User: The target is Peptidase A2A from Cyanophyceae.

Target sequence: MTYNKPHSLLRHGQNLFKINAMIGGINKGDFYRVTLLVDTGSSMTILPVKILEDLGYNLNNPQSKQTIVTGKGTTPPIPIIQIAWFNCIGQLLKNFEVMAYNIPAVLRVDGLLGMNFLISCQSVISVATAKIYCQNIIKS

Starting binder: NRPLRRRIQDQNLAGLAEVRKVKDPRERLRALSRAFRAAADAVEANAGLLSKAEQEEVYDFILDKSFEVLVE

A model of the two together, with the target as the first chain:
């Protein structure tokens, strides 16, 4: 089994991890850098509404909507859209699905890196060393 | 003697080398954004001289190399 070069996870407070990612806009040549909380408890990657709108995505006509359960109950239906590309830990995904939702500002991150990304890249998270690796699908 | 796609890739690498010299994180991110935009524009300006496969190859190269700079 081989895997990509490990990337460092950034500590967020005492007990959480965050990491930077790039997200692409509808126009080639546009991207934002976002800082995401690494969250194996979230099924979907969640990105902030304003950043997605600034990148040109139309959130009023999404591909689908889905509710999520939070500590304060179930949200209204949240838009799910495909973004042109998403790059995190050296893994470039095209037509990547995200939820457009503003997480509480008190968390001091832009969004959540969810299981849809972590599973698709066969990620390995080392809590002890604060590292994340992707196990590339390498045909041996 | 280099193919056009390789010249665009080399220009992108040169731009990224300049981004790496910028020490202030906010300025460096802005410089990265400008270098990314310039490289994407170069692909568009030469789209008539590149196959669709070549355009994708160069665009993927630009994305990968820009991410390498972002995480350094």
């Amino acid at each position: 089994m081989t895997y990509n070069k490990p990337h460092s996870l950034l500590r967020h407070g005492q007990n959480l991890f965050k990491i930077n990612a790039m997200i692409g806009g509808i126009n080639k040549g546009d991207f934002y850098r976002v800082t995401l909380l690494v969250d194996t408890g979230s099924s979907m990657t969640i990105l902030p509404v304003k950043i997605l709108e600034d990148l040109g995505y139309n959130l009023n006509n999404p591909q689908s909507k889905q509710t999520i359960v939070t500590g304060k109950g179930t949200t209204p239906p949240i838009p799910i859209i495909q973004i042109a590309w998403f790059n995190c830990i050296g893994q470039l995904l095209k037509n990547f699905e995200v939820m457009a939702y503003n997480i509480p500002a008190v968390l001091r991150v832009d969004g959540l890196l969810g299981m849809n990304f972590l599973i698709s890249c066969q990620s390995v998270i080392s809590v002890a060393t604060a590292k994340i690796y992707c196990q590339n699908i390498i045909k041996s | 003697n280099r193919p056009l796609r390789r010249r665009i890739q080399d220009q992108n690498l040169a731009g990224l080398a300049e981004v790496r010299k910028v020490k202030d994180p906010r300025e460096r991110l802005r410089a990265l954004s400008r270098a990314f935009r310039a490289a994407a524009d170069a692909v568009e300006a030469n789209a008539g001289l590149l196959s669709k496969a070549e355009q994708e190859e160069v665009y993927d190269f630009i994305l990968d190399k820009s991410f390498e700079v972002l995480v350094e």

All structures and binding effects here are computed rather than measured. Is the binder swap R37Q likely to be harmful to binding?

Expert: Yes, it is predicted to be harmful. Arg37, on the binder's second helix, lies against target Gly29 and forms a salt bridge with target Asp30. Neutral glutamine cannot make that charge pair, which may explain the loss, though this design has no reliable pose. The starting binder remains the current lead.

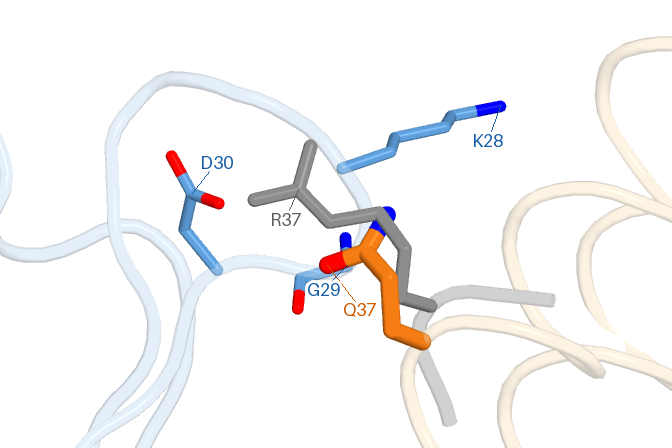
R37Q near target Lys28, Gly29 and Asp30, with the old side chain gray, the new one orange and target residues blue. Dashes in these pictures mark polar contacts in a single prediction; the text follows the consensus of the predictions, so the two can differ.

User: S66A: keep or toss, binding-wise?

Expert: Either; predicted binding is about the same, so the current lead keeps serine. Ser66, on the binder's third helix, only grazes target Met22, and alanine does likewise. The hydroxyl appears to contribute little.

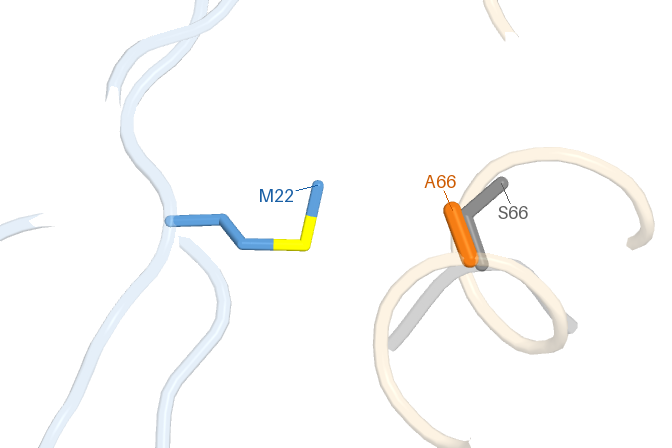
S66A beside target Met22.

User: Should L70A be considered a gain-of-binding variant?

Expert: No, it is predicted to lose binding. Leu70, on the binder's third helix, rests against target Met22 and Arg33. The alanine design cannot be placed with confidence, but a lone methyl group probably falls short of both. Leucine stays.

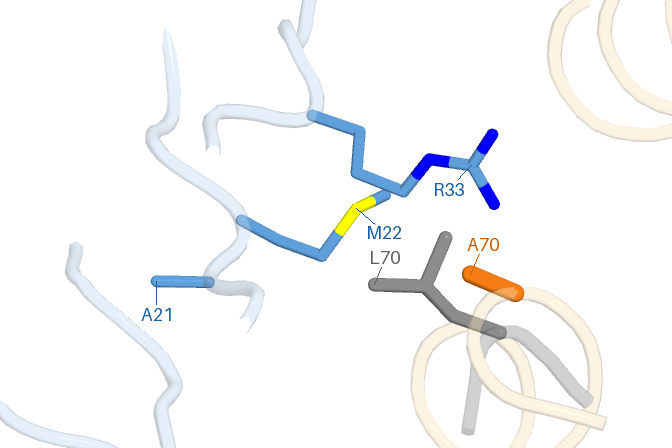
L70A with target Ala21, Met22 and Arg33.

User: Is the L29V design worse at binding than the current lead?

Expert: Yes, it is computed to be worse and is dropped. Leu29, on the binder's second helix, leans on target Arg33. Valine is shorter and less suited to helices, and either could matter, but its contacts are uncertain.

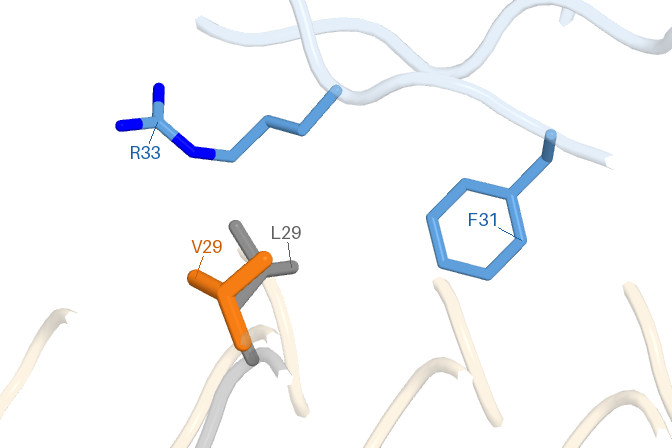
L29V near target Phe31 and Arg33.

User: Is D64N likely to harm binding?

Expert: No, a large benefit is predicted, and this design becomes the current lead. Asp64, on the binder's third helix, only brushes target Asn87 and Leu92, whereas Asn64 hydrogen-bonds to Asn87. The swap preserves size, removes a charge and adds a hydrogen-bond donor, which plausibly suits the target's amide. Elsewhere, binder Asp60 settles against target Leu92, while binder Tyr59 loses its hydrogen bond to target Trp85.

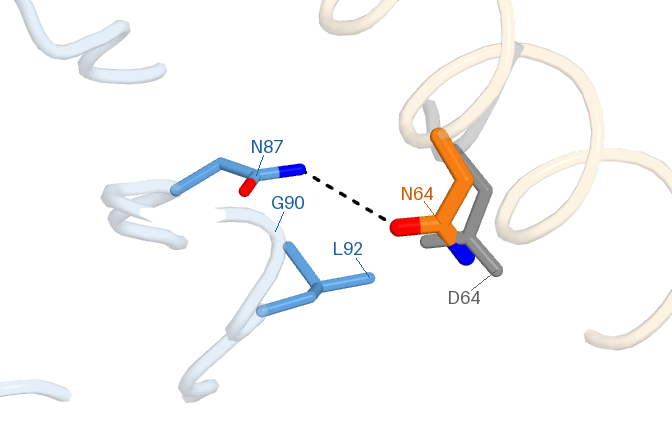
D64N with target Asn87, Gly90 and Leu92.

User: Keep or toss S66W?

Expert: Toss; modelled binding worsens sharply. Binder Ser66 makes only glancing contact with target Met22, and no dependable pose emerges with tryptophan. Since alanine is tolerated, the likely problem is too little room for a bulky ring.

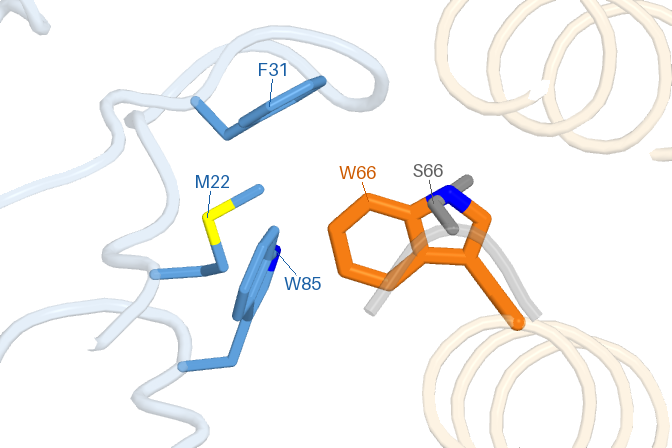
S66W among target Met22, Phe31 and Trp85.

User: Does N64T count as a gain-of-binding swap?

Expert: No, predicted binding falls, so asparagine stays. Binder Thr64 scarcely reaches target Asn87, and the hydrogen bond disappears. Threonine is polar too, but its hydroxyl probably sits too close to the backbone to replace the amide.

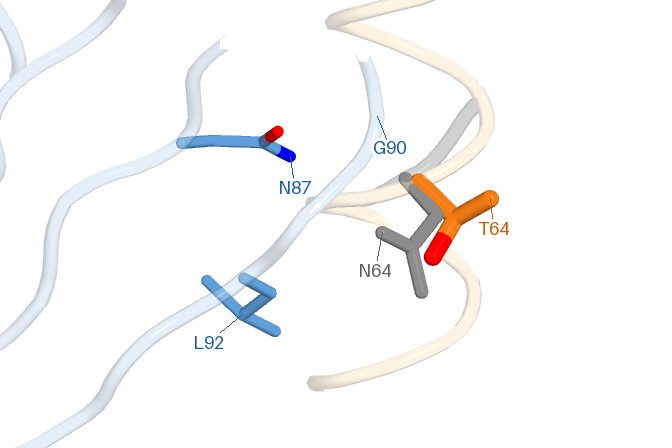
N64T near target Asn87, Gly90 and Leu92.

User: Does the F36D design bind worse than the current lead?

Expert: Yes, far worse by prediction, and it is discarded. Phe36, on the binder's second helix, nestles against target Gly29, Phe31 and Trp85. The aspartate design has no trustworthy pose, but a small charged group is presumably a poor match for that aromatic patch, where it would be costly to bury.

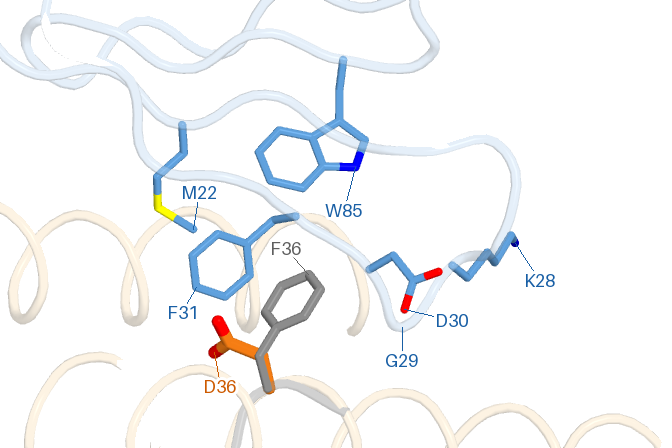
F36D laid onto the earlier design's pose, with target residues including Gly29, Phe31 and Trp85.

User: Is N64S likely to be harmful?

Expert: Yes, weaker binding is expected, so the current lead stands. Binder Ser64 loses the bond to target Asn87 and finds no steady partner, probably because it is too short. Binder Tyr59 regains its bond to target Trp85 and binder Asp60 leaves target Leu92, reversing the shifts that accompany D64N.

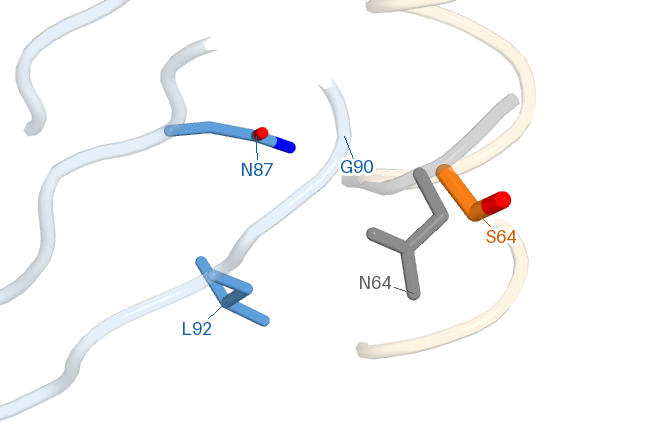
N64S with target Asn87, Gly90 and Leu92.

User: F36L: keep or toss?

Expert: Toss; computed binding is much worse. Binder Leu36 still meets target Gly29 and Phe31 but no longer Trp85, and an added contact between binder Ala40 and target Lys28 does not compensate. Taken with F36D, this suggests that the site needs the reach and flat face of the ring as well as its hydrophobicity.

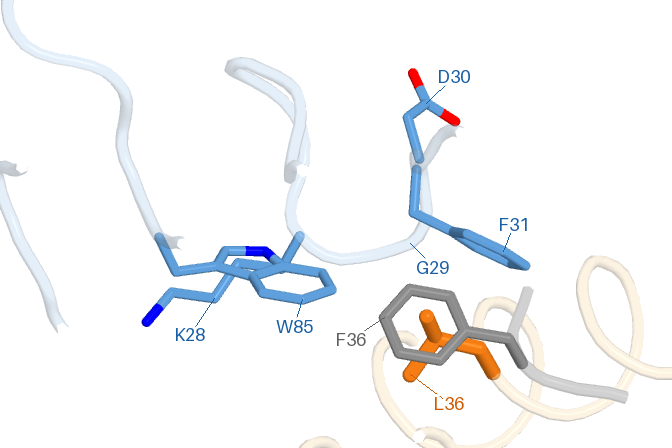
F36L with target residues including Gly29, Phe31 and Trp85.

User: Should S33K be considered a gain-of-binding variant?

Expert: Yes, it is predicted to gain binding and becomes the current lead. Ser33, on the binder's second helix, touches target Phe31. Lysine keeps that contact and adds a hydrogen bond to the same residue's backbone, probably because its long, flexible chain carries a donor farther. Binder Tyr59 also recovers its bond to target Trp85.

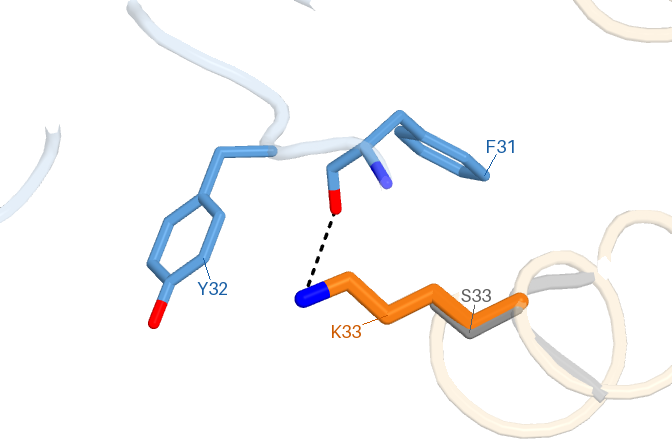
S33K beside target Phe31 and Tyr32.

User: Is the R37L design worse at binding than this current lead?

Expert: Yes, it is modelled as worse, so arginine stays. Binder Leu37 lies against target Gly29 but gives up the salt bridge to target Asp30, and binder Tyr59 loses its bond to target Trp85. With glutamine and leucine both falling behind, the positive charge seems to be what matters.

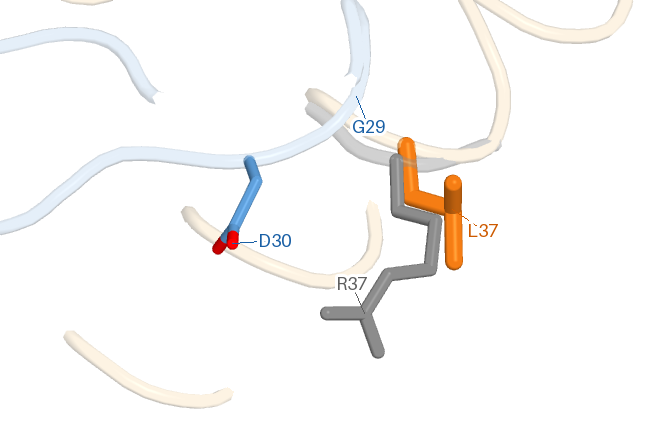
R37L near target Gly29 and Asp30.

User: Is N64W likely to hurt binding?

Expert: Yes, it is predicted to hurt and is set aside. Binder Trp64 rests on target Gly90 and Leu92 but lacks the hydrogen bond to target Asn87. Extra surface apparently cannot replace a well-placed amide.

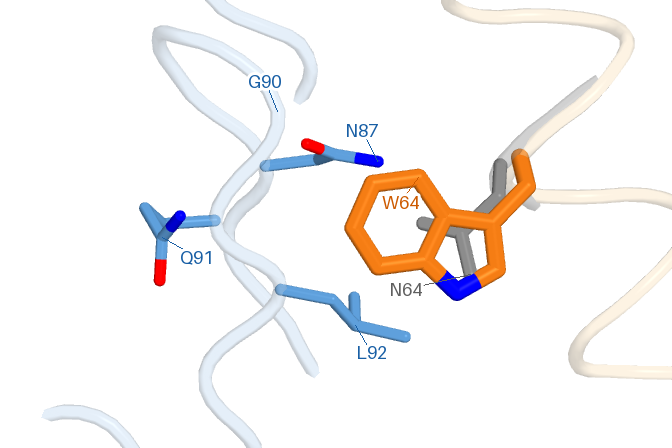
N64W with target Asn87, Gly90, Gln91 and Leu92.

User: L63R: keep or toss, binding-wise?

Expert: Keep; predicted binding improves greatly, making this the current lead. Leu63, on the binder's third helix, sits against target Trp85 and Leu92. Arginine preserves both contacts, and its backbone hydrogen-bonds to target Asn87. Binder Glu56 gains a salt bridge with target Lys94, and binder Ser66 closes in on target Met22.

However, binder Tyr59 loses hydrogen bonds to the target's Trp85 and Lys28 backbone, and the new positive charge lies near target Lys28 and Lys94. The helix may be better seated overall, but these mixed changes do not fully explain so large a gain.

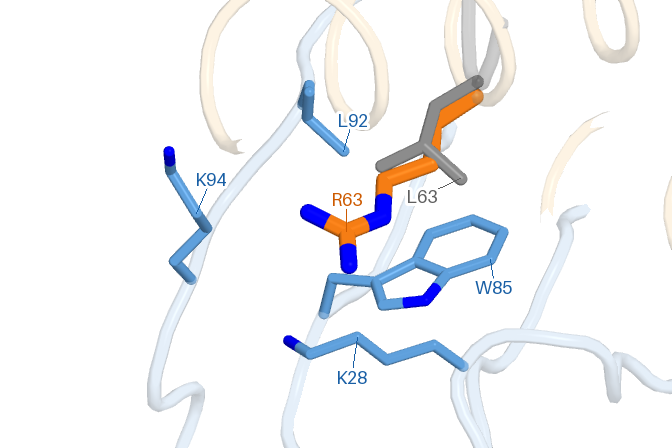
L63R among target Lys28, Trp85, Leu92 and Lys94.

User: Is R63Q a gain-of-binding swap?

Expert: No, the predicted effect is about neutral, so arginine is retained. Binder Gln63 keeps the contacts with target Trp85, Leu92 and Asn87, removes the like-charge pairing and hydrogen-bonds to target Lys94. Positive charge therefore seems unnecessary here; what the two residues share is a nonpolar stem with a polar tip.

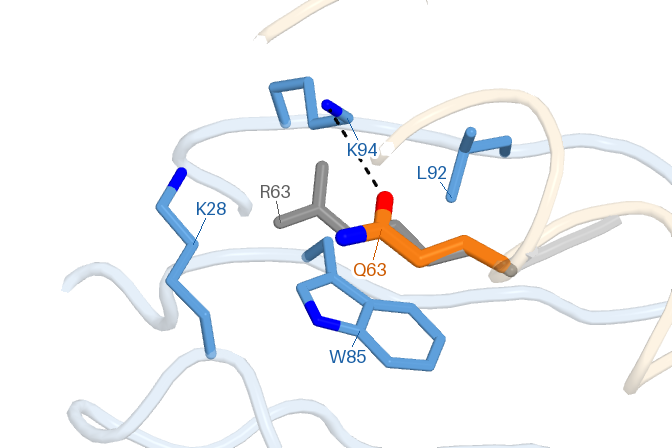
R63Q among target Lys28, Trp85, Leu92 and Lys94.

User: Does the L70W design bind worse than the current lead?

Expert: Yes, it is computed to bind worse, and leucine stays. Binder Trp70 still contacts target Met22 and Arg33, but binder Leu29 parts from Arg33 and binder Ser66 from Met22. The large ring may prop its neighbours away, while alanine seems too small.

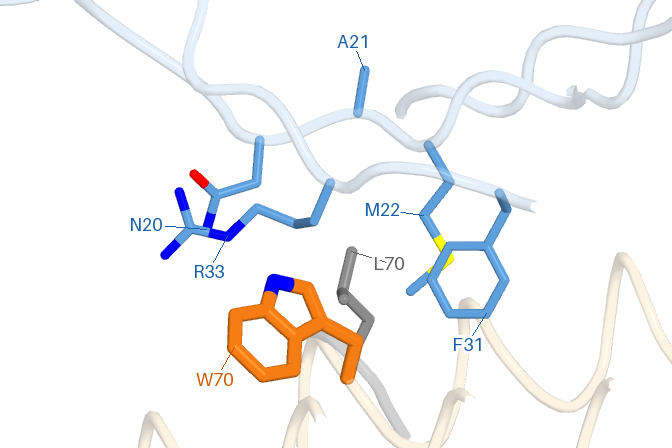
L70W with target residues including Met22, Phe31 and Arg33.

User: Is F67W likely to be harmful to binding?

Expert: No, it is predicted to be about neutral, and the current lead is unchanged. Phe67, on the binder's third helix, covers target Met22 and the stretch from Asn87 to Gly90. Tryptophan does the same, also touching target Asn20 and His7 and hydrogen-bonding to the latter. The site evidently has room, but the contacts do not explain why these additions bring no gain.

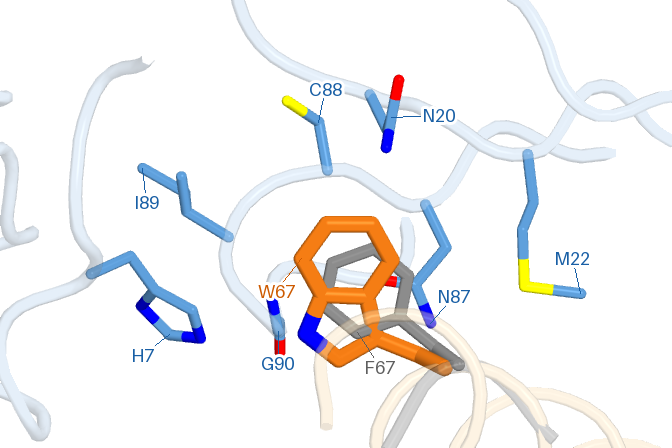
F67W with target His7, Asn20, Met22 and Asn87 through Gly90.

User: Which design is best overall, and what does this target want from a binder?

Expert: The design carrying S33K, L63R and D64N ranks best, with predicted binding far better than the starting binder's.

Final sequence: NRPLRRRIQDQNLAGLAEVRKVKDPRERLRALKRAFRAAADAVEANAGLLSKAEQEEVYDFIRNKSFEVLVE

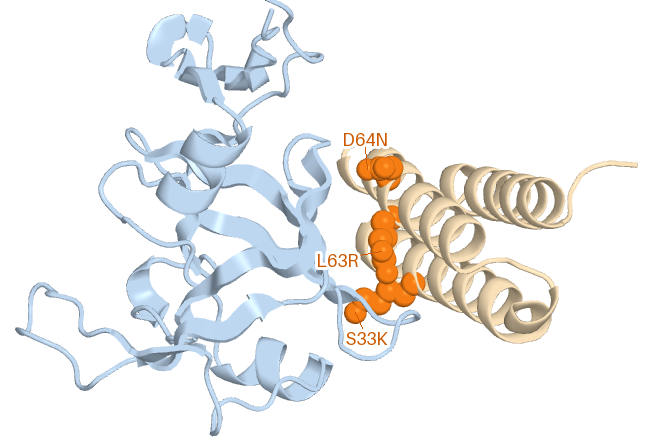
The whole final complex, with the target pale blue, the binder pale orange and the side chains that differ from the start as orange spheres.

The predictions favor a hydrophobic core contributed by the binder's second and third helices. Phe36 spans target Phe31 and Trp85, with binder Leu32 also against Phe31. Binder position 67 takes phenylalanine or tryptophan over target Met22 and Asn87 to Gly90, while leucines at binder positions 29 and 70 fit against target Arg33.

Around that core, they favor polar groups with enough reach: binder Asn64 for target Asn87, binder Lys33 for the target's Phe31 backbone, and binder Arg37 for target Asp30. Arginine or glutamine suits binder position 63, and the binder's acidic Glu56 and Asp60 pair with target Lys94, though neither is varied here.

In the binder, the predictions argue most strongly against replacing the ring at 36 with aspartate or leucine, or putting tryptophan in place of a small residue at 66. They also disfavor losing the charge at 37, shortening 29, making 70 much smaller or larger, and trading the amide at 64 for an acid, a short hydroxyl side chain or a bulky ring.